# Side-chain swaps in a minibinder against an Actinomycetes leucine rich repeat variant

Target, a leucine rich repeat variant from Actinomycetes (possibly one domain of the protein): MRTSRTHHTSPTELRKRAWRSLIDGLAVHADDEDPAVRALAARDPKVPPAAVEGLTRDPDPAVRAAFARHPSLPPSRLAELLDDEELVHHAAANPALPAPAFRALVSTCAGSDDGE

Starting minibinder: SRIERLLRRLEKASRRNIRQLRRQLARVRRRIRRARSEEERRELEREERELKKQLRQQKEAYKETKRLL

A model of the two together, with the target as the first chain:
């Protein structure tokens, strides 16, 4: 018999599922009055790209830094942040920049950059 | 061109980030050697793993940027 019980999932796997569920719920806090709570929402990878972009303009610098590093930051906003003296180092550390995402950014700029 | 400007900015920022991460990693490693409890040691080792991940990611971005320049 396959281990057909739902609990044949190991205790470690159950903790991982609980953790994933908690993280997935953090996006609702992106509008919180407390900037520390808004910054916590950056842990949720499912924050909509438009919200991520808006939060890079948040009045609180810790929120701006957190969302400059968010994997769902739109490529056009990421490129703008590379010119931003405050946020450039956070934008450069964005996990979307390693190989695949970086090539997409370069391809997007190459296709639209005819201003030379 | 705009592409070349972006790549040069990314190269500069990545290089600076790598230096900062290496400095932070060295500090965390010294604190691990001096940890007073197993709980403190485990917390510091978690920080070390995160910094190593960030350093790998930043080095990868730096190498790709240099390759494209």
């Amino acid at each position: 018999m396959r281990t057909s019980r739902t609990h044949h999932t190991s205790p470690t796997e159950l903790r991982k599922r609980a953790w994933r569920s908690l993280i997935d719920g953090l996006a609702v806090h992106a509008d919180d009055e407390d900037p520390a709570v808004r910054a916590l929402a950056a842990r949720d990878p499912k924050v909509p790209p438009a919200a991520v972009e808006g939060l890079t303009r948040d009045p609180d610098p810790a929120v701006r830094a957190a969302f400059a590093r968010h994997p769902s930051l739109p490529p056009s906003r990421l490129a703008e942040l590379l010119d931003d003296e405050e946020l450039v180092h956070h934008a450069a550390a964005n996990p979307a920049l390693p190989a695949p995402a970086f090539r997409a950014l370069v391809s997007t700029c190459a296709g639209s950059d005819d201003g030379e | 061109s705009r592409i070349e400007r972006l790549l040069r900015r990314l190269e500069k920022a990545s290089r600076r980030n790598i230096r900062q991460l290496r400095r932070q990693l060295a500090r965390v490693r010294r604190r691990i050697r001096r940890a007073r409890s197993e709980e403190e040691r485990r917390e510091l080792e978690r920080e070390e793993r995160e910094l190593k991940k960030q350093l790998r990611q930043q080095k990868e971005a730096y190498k790709e940027t240099k390759r494209l320049l």

Every structure and binding outcome described here came from computational prediction, and none was measured.

Variant 1. L10->H, in the binder's first helix, was predicted to impair binding. The leucine had rested against the target's A92, L97 and F102, and with histidine the binder could no longer be placed reliably. All three target residues are nonpolar, so a polar ring with few hydrogen-bonding partners was probably a poor substitute. The starting design remained the parent, the best design so far, on which each variant was built.

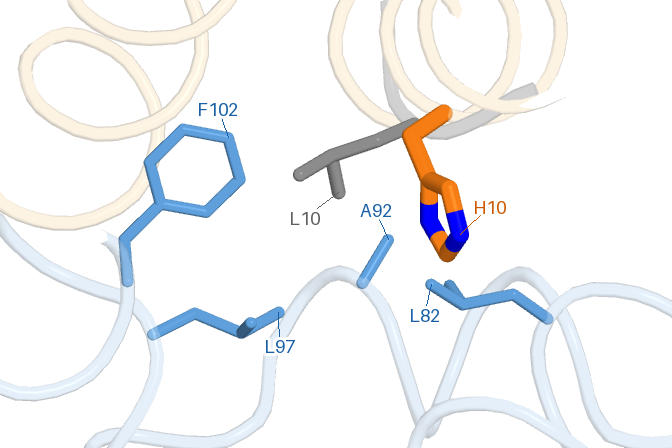
L10->H laid onto the parent's pose near target L82, A92, L97 and F102, with the old side chain gray, the new one orange and target residues blue. Here and below, any dashes link polar atoms that lie close in one sampled model; the text counts only contacts that most of the models share.

Variant 2. For A13->Q, about one turn along the same helix, the predicted effect was negative. The alanine had only grazed the target's V88, H89 and A92, and the glutamine variant had no dependable docked arrangement. Light contact does not always mean spare room: a small residue may be what lets a helix lie close. The swap was dropped.

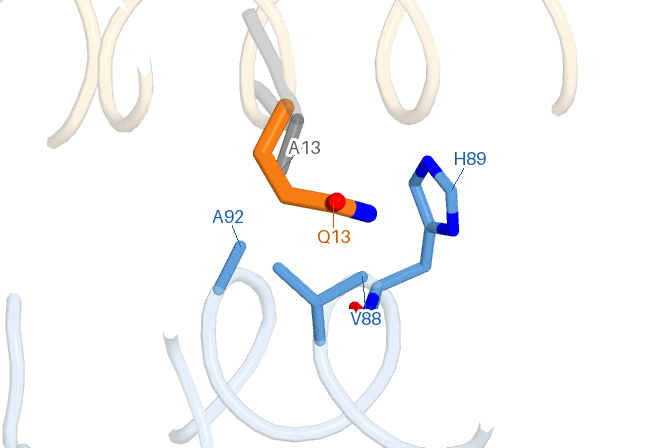
A13->Q superimposed on the parent's pose, beside target V88, H89 and A92.

Variant 3. L6->I + R16->Y, both in the first helix, was predicted to improve binding greatly. L6 had touched the target's A79 and L82, whereas I6 touched C109. Y16 lay against the target's H89, as the arginine had. Isoleucine kept position 6 hydrophobic while changing its shape, and tyrosine offered an aromatic face that may suit a histidine ring. Neither swap was tested alone, so the credit belonged to the pair. This variant became the parent.

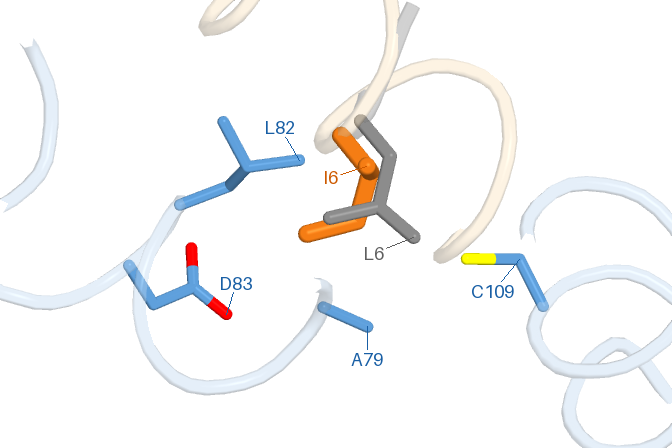
L6->I with target A79, L82, D83 and C109.

Variant 4. R46->F, in the second helix, was predicted to destabilize the complex. Neither side chain made lasting contact with the target, and the only change at the interface was new packing between the binder's A13 and the target's V88. The contacts did not explain the loss, and the parent kept R46.

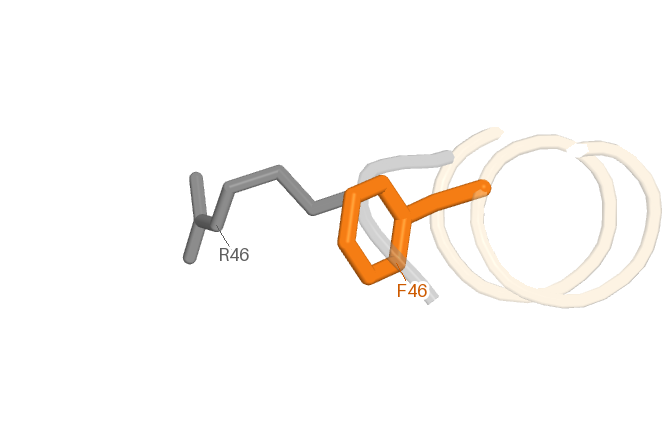
R46->F, with no target residue near enough to draw.

Variant 5. The predicted effect of R49->A + E64->R, both in the second helix, was strongly negative. Position 49 stayed clear of the target throughout. E64 had leaned on the target's F102, while R64 moved to P98, packing against it and hydrogen bonding to its backbone. The binder's E60 lost its own contact with P98. The new arginine also sat near the target's R103, so repulsion between positive charges may have outweighed the added bond, although a cost from R49->A could not be excluded. Neither swap was kept.

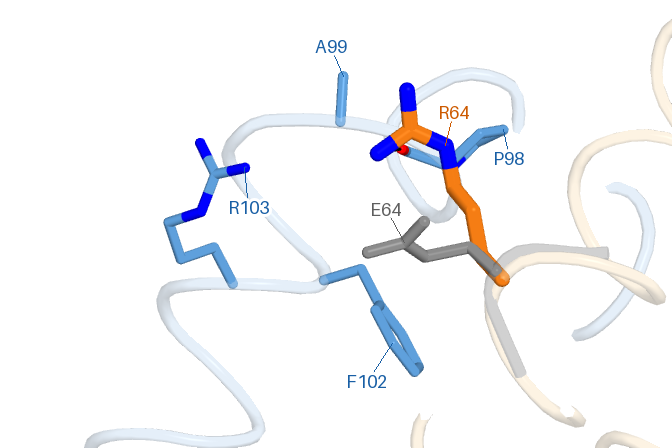
E64->R among target P98, A99, F102 and R103.

Variant 6. Q58->M, in the second helix, was predicted to impair binding severely. The glutamine had hydrogen bonded to the backbone of the target's A92, whereas methionine simply lay against A92 and A93. Elsewhere, the binder's A13 gained contact with target V88, and its L68 came off target F102. Methionine is similar in size to glutamine but cannot donate a hydrogen bond, so the result suggested that this bond was worth more than extra nonpolar contact. Q58 stayed.

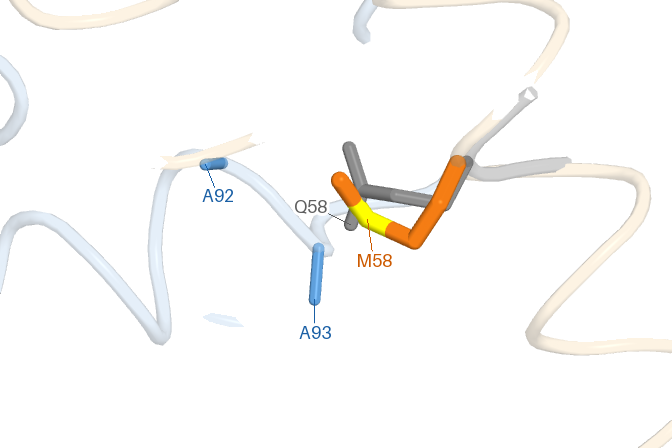
Q58->M next to target A92 and A93.

Variant 7. With L10->I + Q58->M, the complex was predicted to be greatly destabilized. In the parent, L10 fitted among the target's L82, A92, L97 and F102, and Q58 bonded to the A92 backbone. The variant could not be docked with any certainty. Isoleucine branches closer to the backbone than leucine and may have filled the site less well, but Q58->M was already very costly alone, leaving the share of L10->I unclear. Both were discarded.

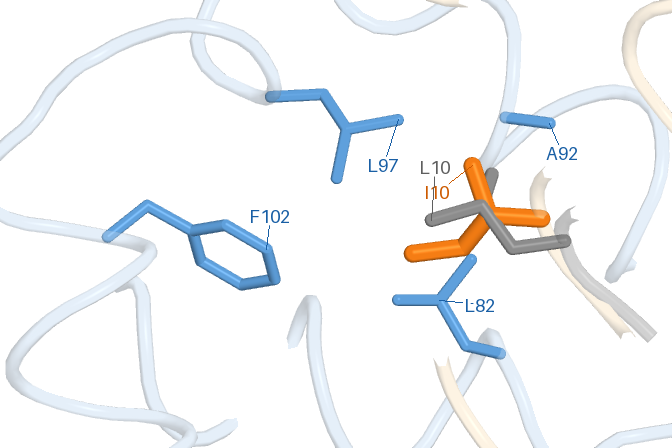
L10->I with target L82, A92, L97 and F102.

Variant 8. Q58->A + A61->M had a large negative predicted effect. The parent's A61, about a turn beyond Q58, had just brushed the target's L97 and P98, and the variant yielded no trustworthy placement. Alanine at 58 could not make the side-chain hydrogen bond to target A92, and methionine at 61 may have been too long for the gap. The two possible costs could not be separated, and the parent was unchanged.

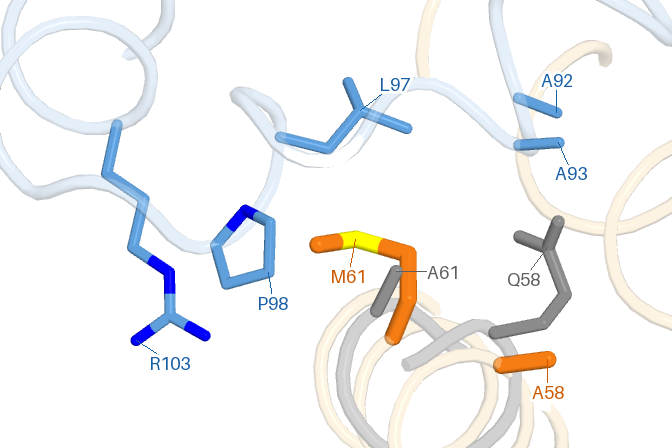
A61->M and Q58->A near target A92, A93, L97, P98 and R103.

Variant 9. Binding was predicted to be badly impaired by Y16->F + Q58->M. The parent had Y16 against the target's H89 and Q58 bonded to the A92 backbone, but the variant's position on the target was uncertain. Phenylalanine keeps the ring of tyrosine and lacks only its hydroxyl. Because the damaging Q58->M came with it, this variant could not show whether the hydroxyl mattered. It was set aside.

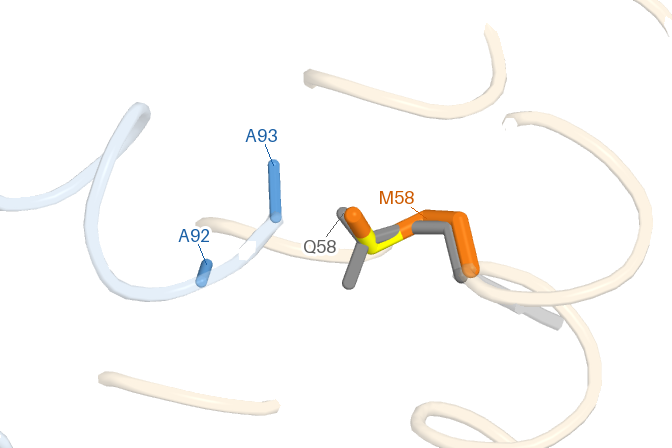
Q58->M beside target A92 and A93.

Variant 10. R9->H + Q54->N, one swap in each helix, was predicted to destabilize the complex markedly. Like R9, H9 packed against the target's D83 and hydrogen bonded to the L82 backbone, but the salt bridge to D83 became an ordinary hydrogen bond. The shorter N54 lost the faint contact Q54 had with target R69. The binder's L7, A13 and E64 picked up target V106, V88 and R103 respectively, while its L68 left F102. Histidine is mostly uncharged at neutral pH, so the lost charge pair was a plausible cause, though it was not isolated. Neither swap was carried forward.

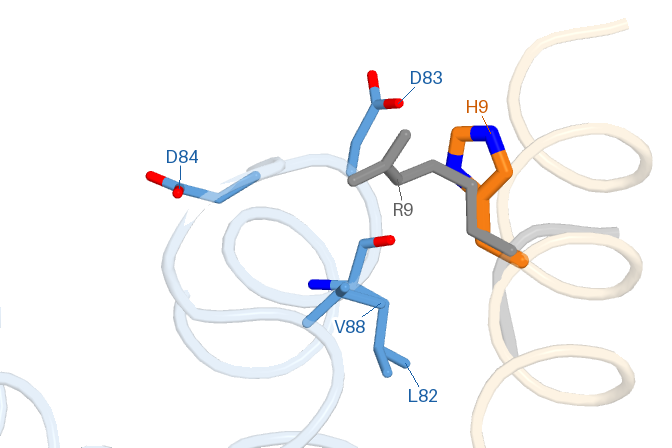
R9->H with target L82, D83, D84 and V88.

Variant 11. For Y16->L, the predicted effect was strongly negative. Tyrosine had lain against the target's H89, and with leucine no convincing bound arrangement emerged. Hydrophobic character alone was apparently not enough here, perhaps because leucine is shorter and has no flat face to offer the histidine. Y16 was retained.

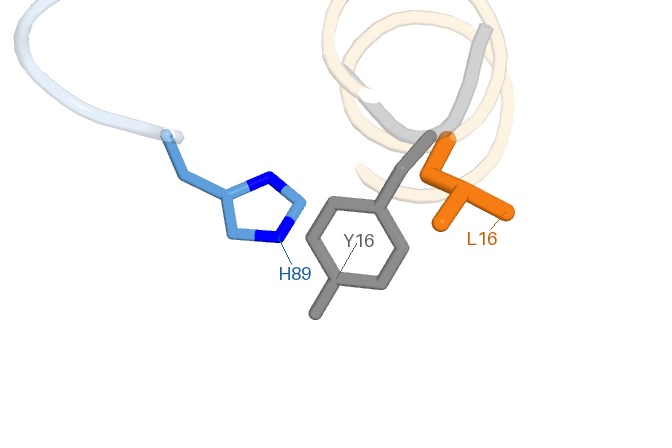
Y16->L near target H89.

Variant 12. Y16->N was predicted to impair binding heavily. Once more, a parent with tyrosine against target H89 gave way to a variant that could not be reliably positioned. A small polar side chain therefore rescued the site no better than a nonpolar one. Since the original arginine had also reached H89, length and a broad planar group may be what this position needs. The parent stood.

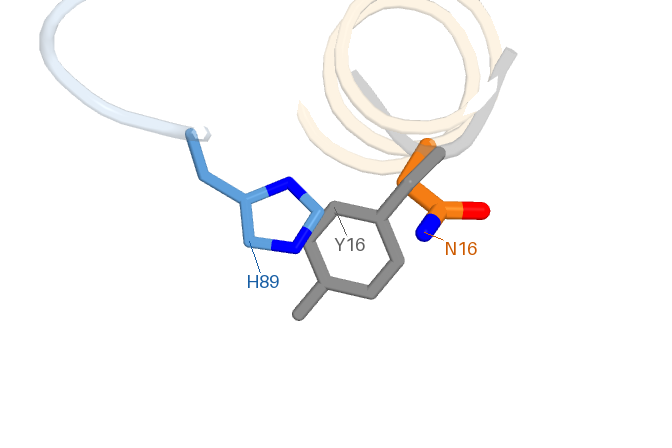
Y16->N near target H89.

Variant 13. A61->T, in the second helix, was predicted to stabilize the complex. Where alanine had only skimmed the target's L97 and P98 in a loop, threonine packed against L97 and hydrogen bonded to its backbone. The binder's E64 also gained contact with P98. Loops often leave backbone groups free to pair, and threonine probably suited this one by supplying a hydroxyl and a methyl group with little added bulk. This variant became the parent.

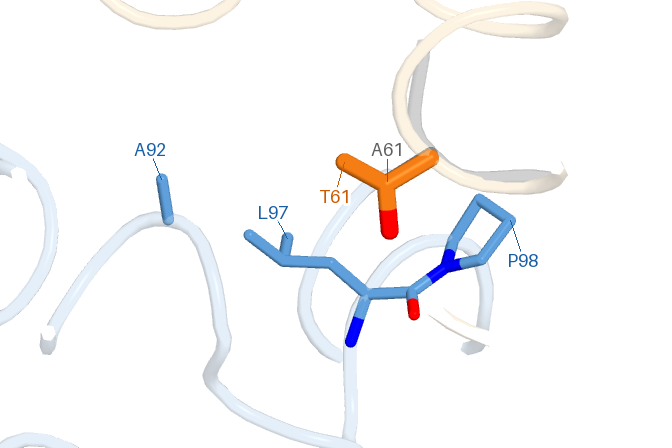
A61->T with target A92, L97 and P98.

Variant 14. K53->Q, in the second helix, left predicted binding essentially unchanged. Neither residue engaged the target consistently, which fitted the tolerance for losing this charge. The binder's I6 regained a contact with target C109 without evident benefit, and the parent kept K53.

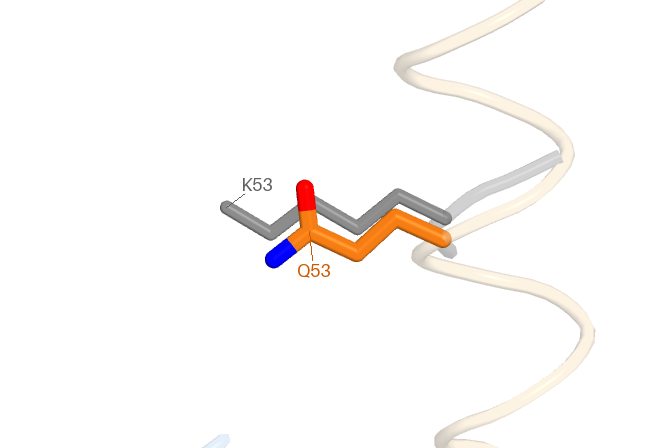
K53->Q, with no target residue within drawing range.

Variant 15. The predicted effect of R41->K + R42->A was about neutral. Both positions lay early in the second helix and had no sustained contact with the target before or after. The pair was not adopted.

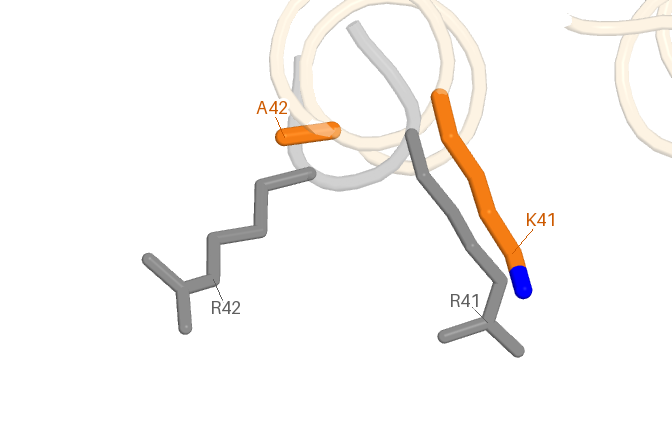
R41->K and R42->A, with no target residue close enough to show.

Variant 16. R42->A alone was predicted neither to stabilize nor to destabilize the complex appreciably. Position 42 again stayed off the target, suggesting that the preceding result had not hidden two large effects that cancelled. The parent was kept.

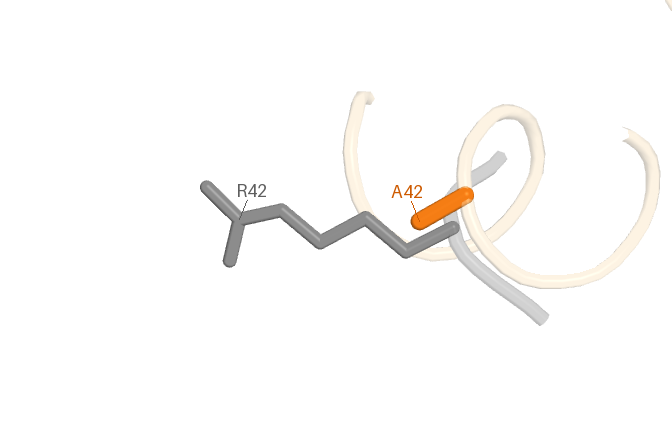
R42->A, with no target residue nearby to draw.

The best design overall was variant 13, carrying L6->I + R16->Y + A61->T. It was predicted to bind far better than the starting design, and its interface was modelled with confidence.

Final sequence: SRIERILRRLEKASRYNIRQLRRQLARVRRRIRRARSEEERRELEREERELKKQLRQQKETYKETKRLL

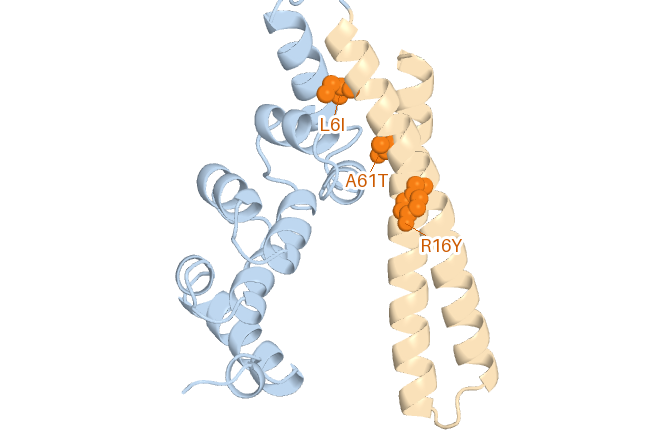
The whole final complex, with the target pale blue, the binder pale orange and the side chains that differ from the start as orange spheres.

Against this target, the predictions favored a hydrophobic center supported by well-placed polar contacts. On the first helix, L10 filled the site formed by target L82, A92, L97 and F102, while I3, I6 and L7 met target C109, L82 and F102 respectively. A small A13 lay against target V88 and H89, and the large, flat Y16 rested on H89, whose backbone bonded to the binder's N17. Positively charged R5 and R9 paired with target D83.

On the second helix, the predictions favored side chains able to hydrogen bond to the target's backbone: Q58 to A92, and the compact T61 to L97. The binder's E60 and E64 lay against target P98, and its L68 against F102.

The predictions argued against histidine at binder position 10, glutamine at 13, smaller side chains at 16 and the loss of the hydrogen bond at 58. Removing the charge at 9 or placing a positive charge at 64 also looked unfavorable, though each was tested only within a pair. Away from the interface, swaps at 41, 42 and 53 were tolerated, but phenylalanine at 46 was disfavored despite making no steady contact with the target.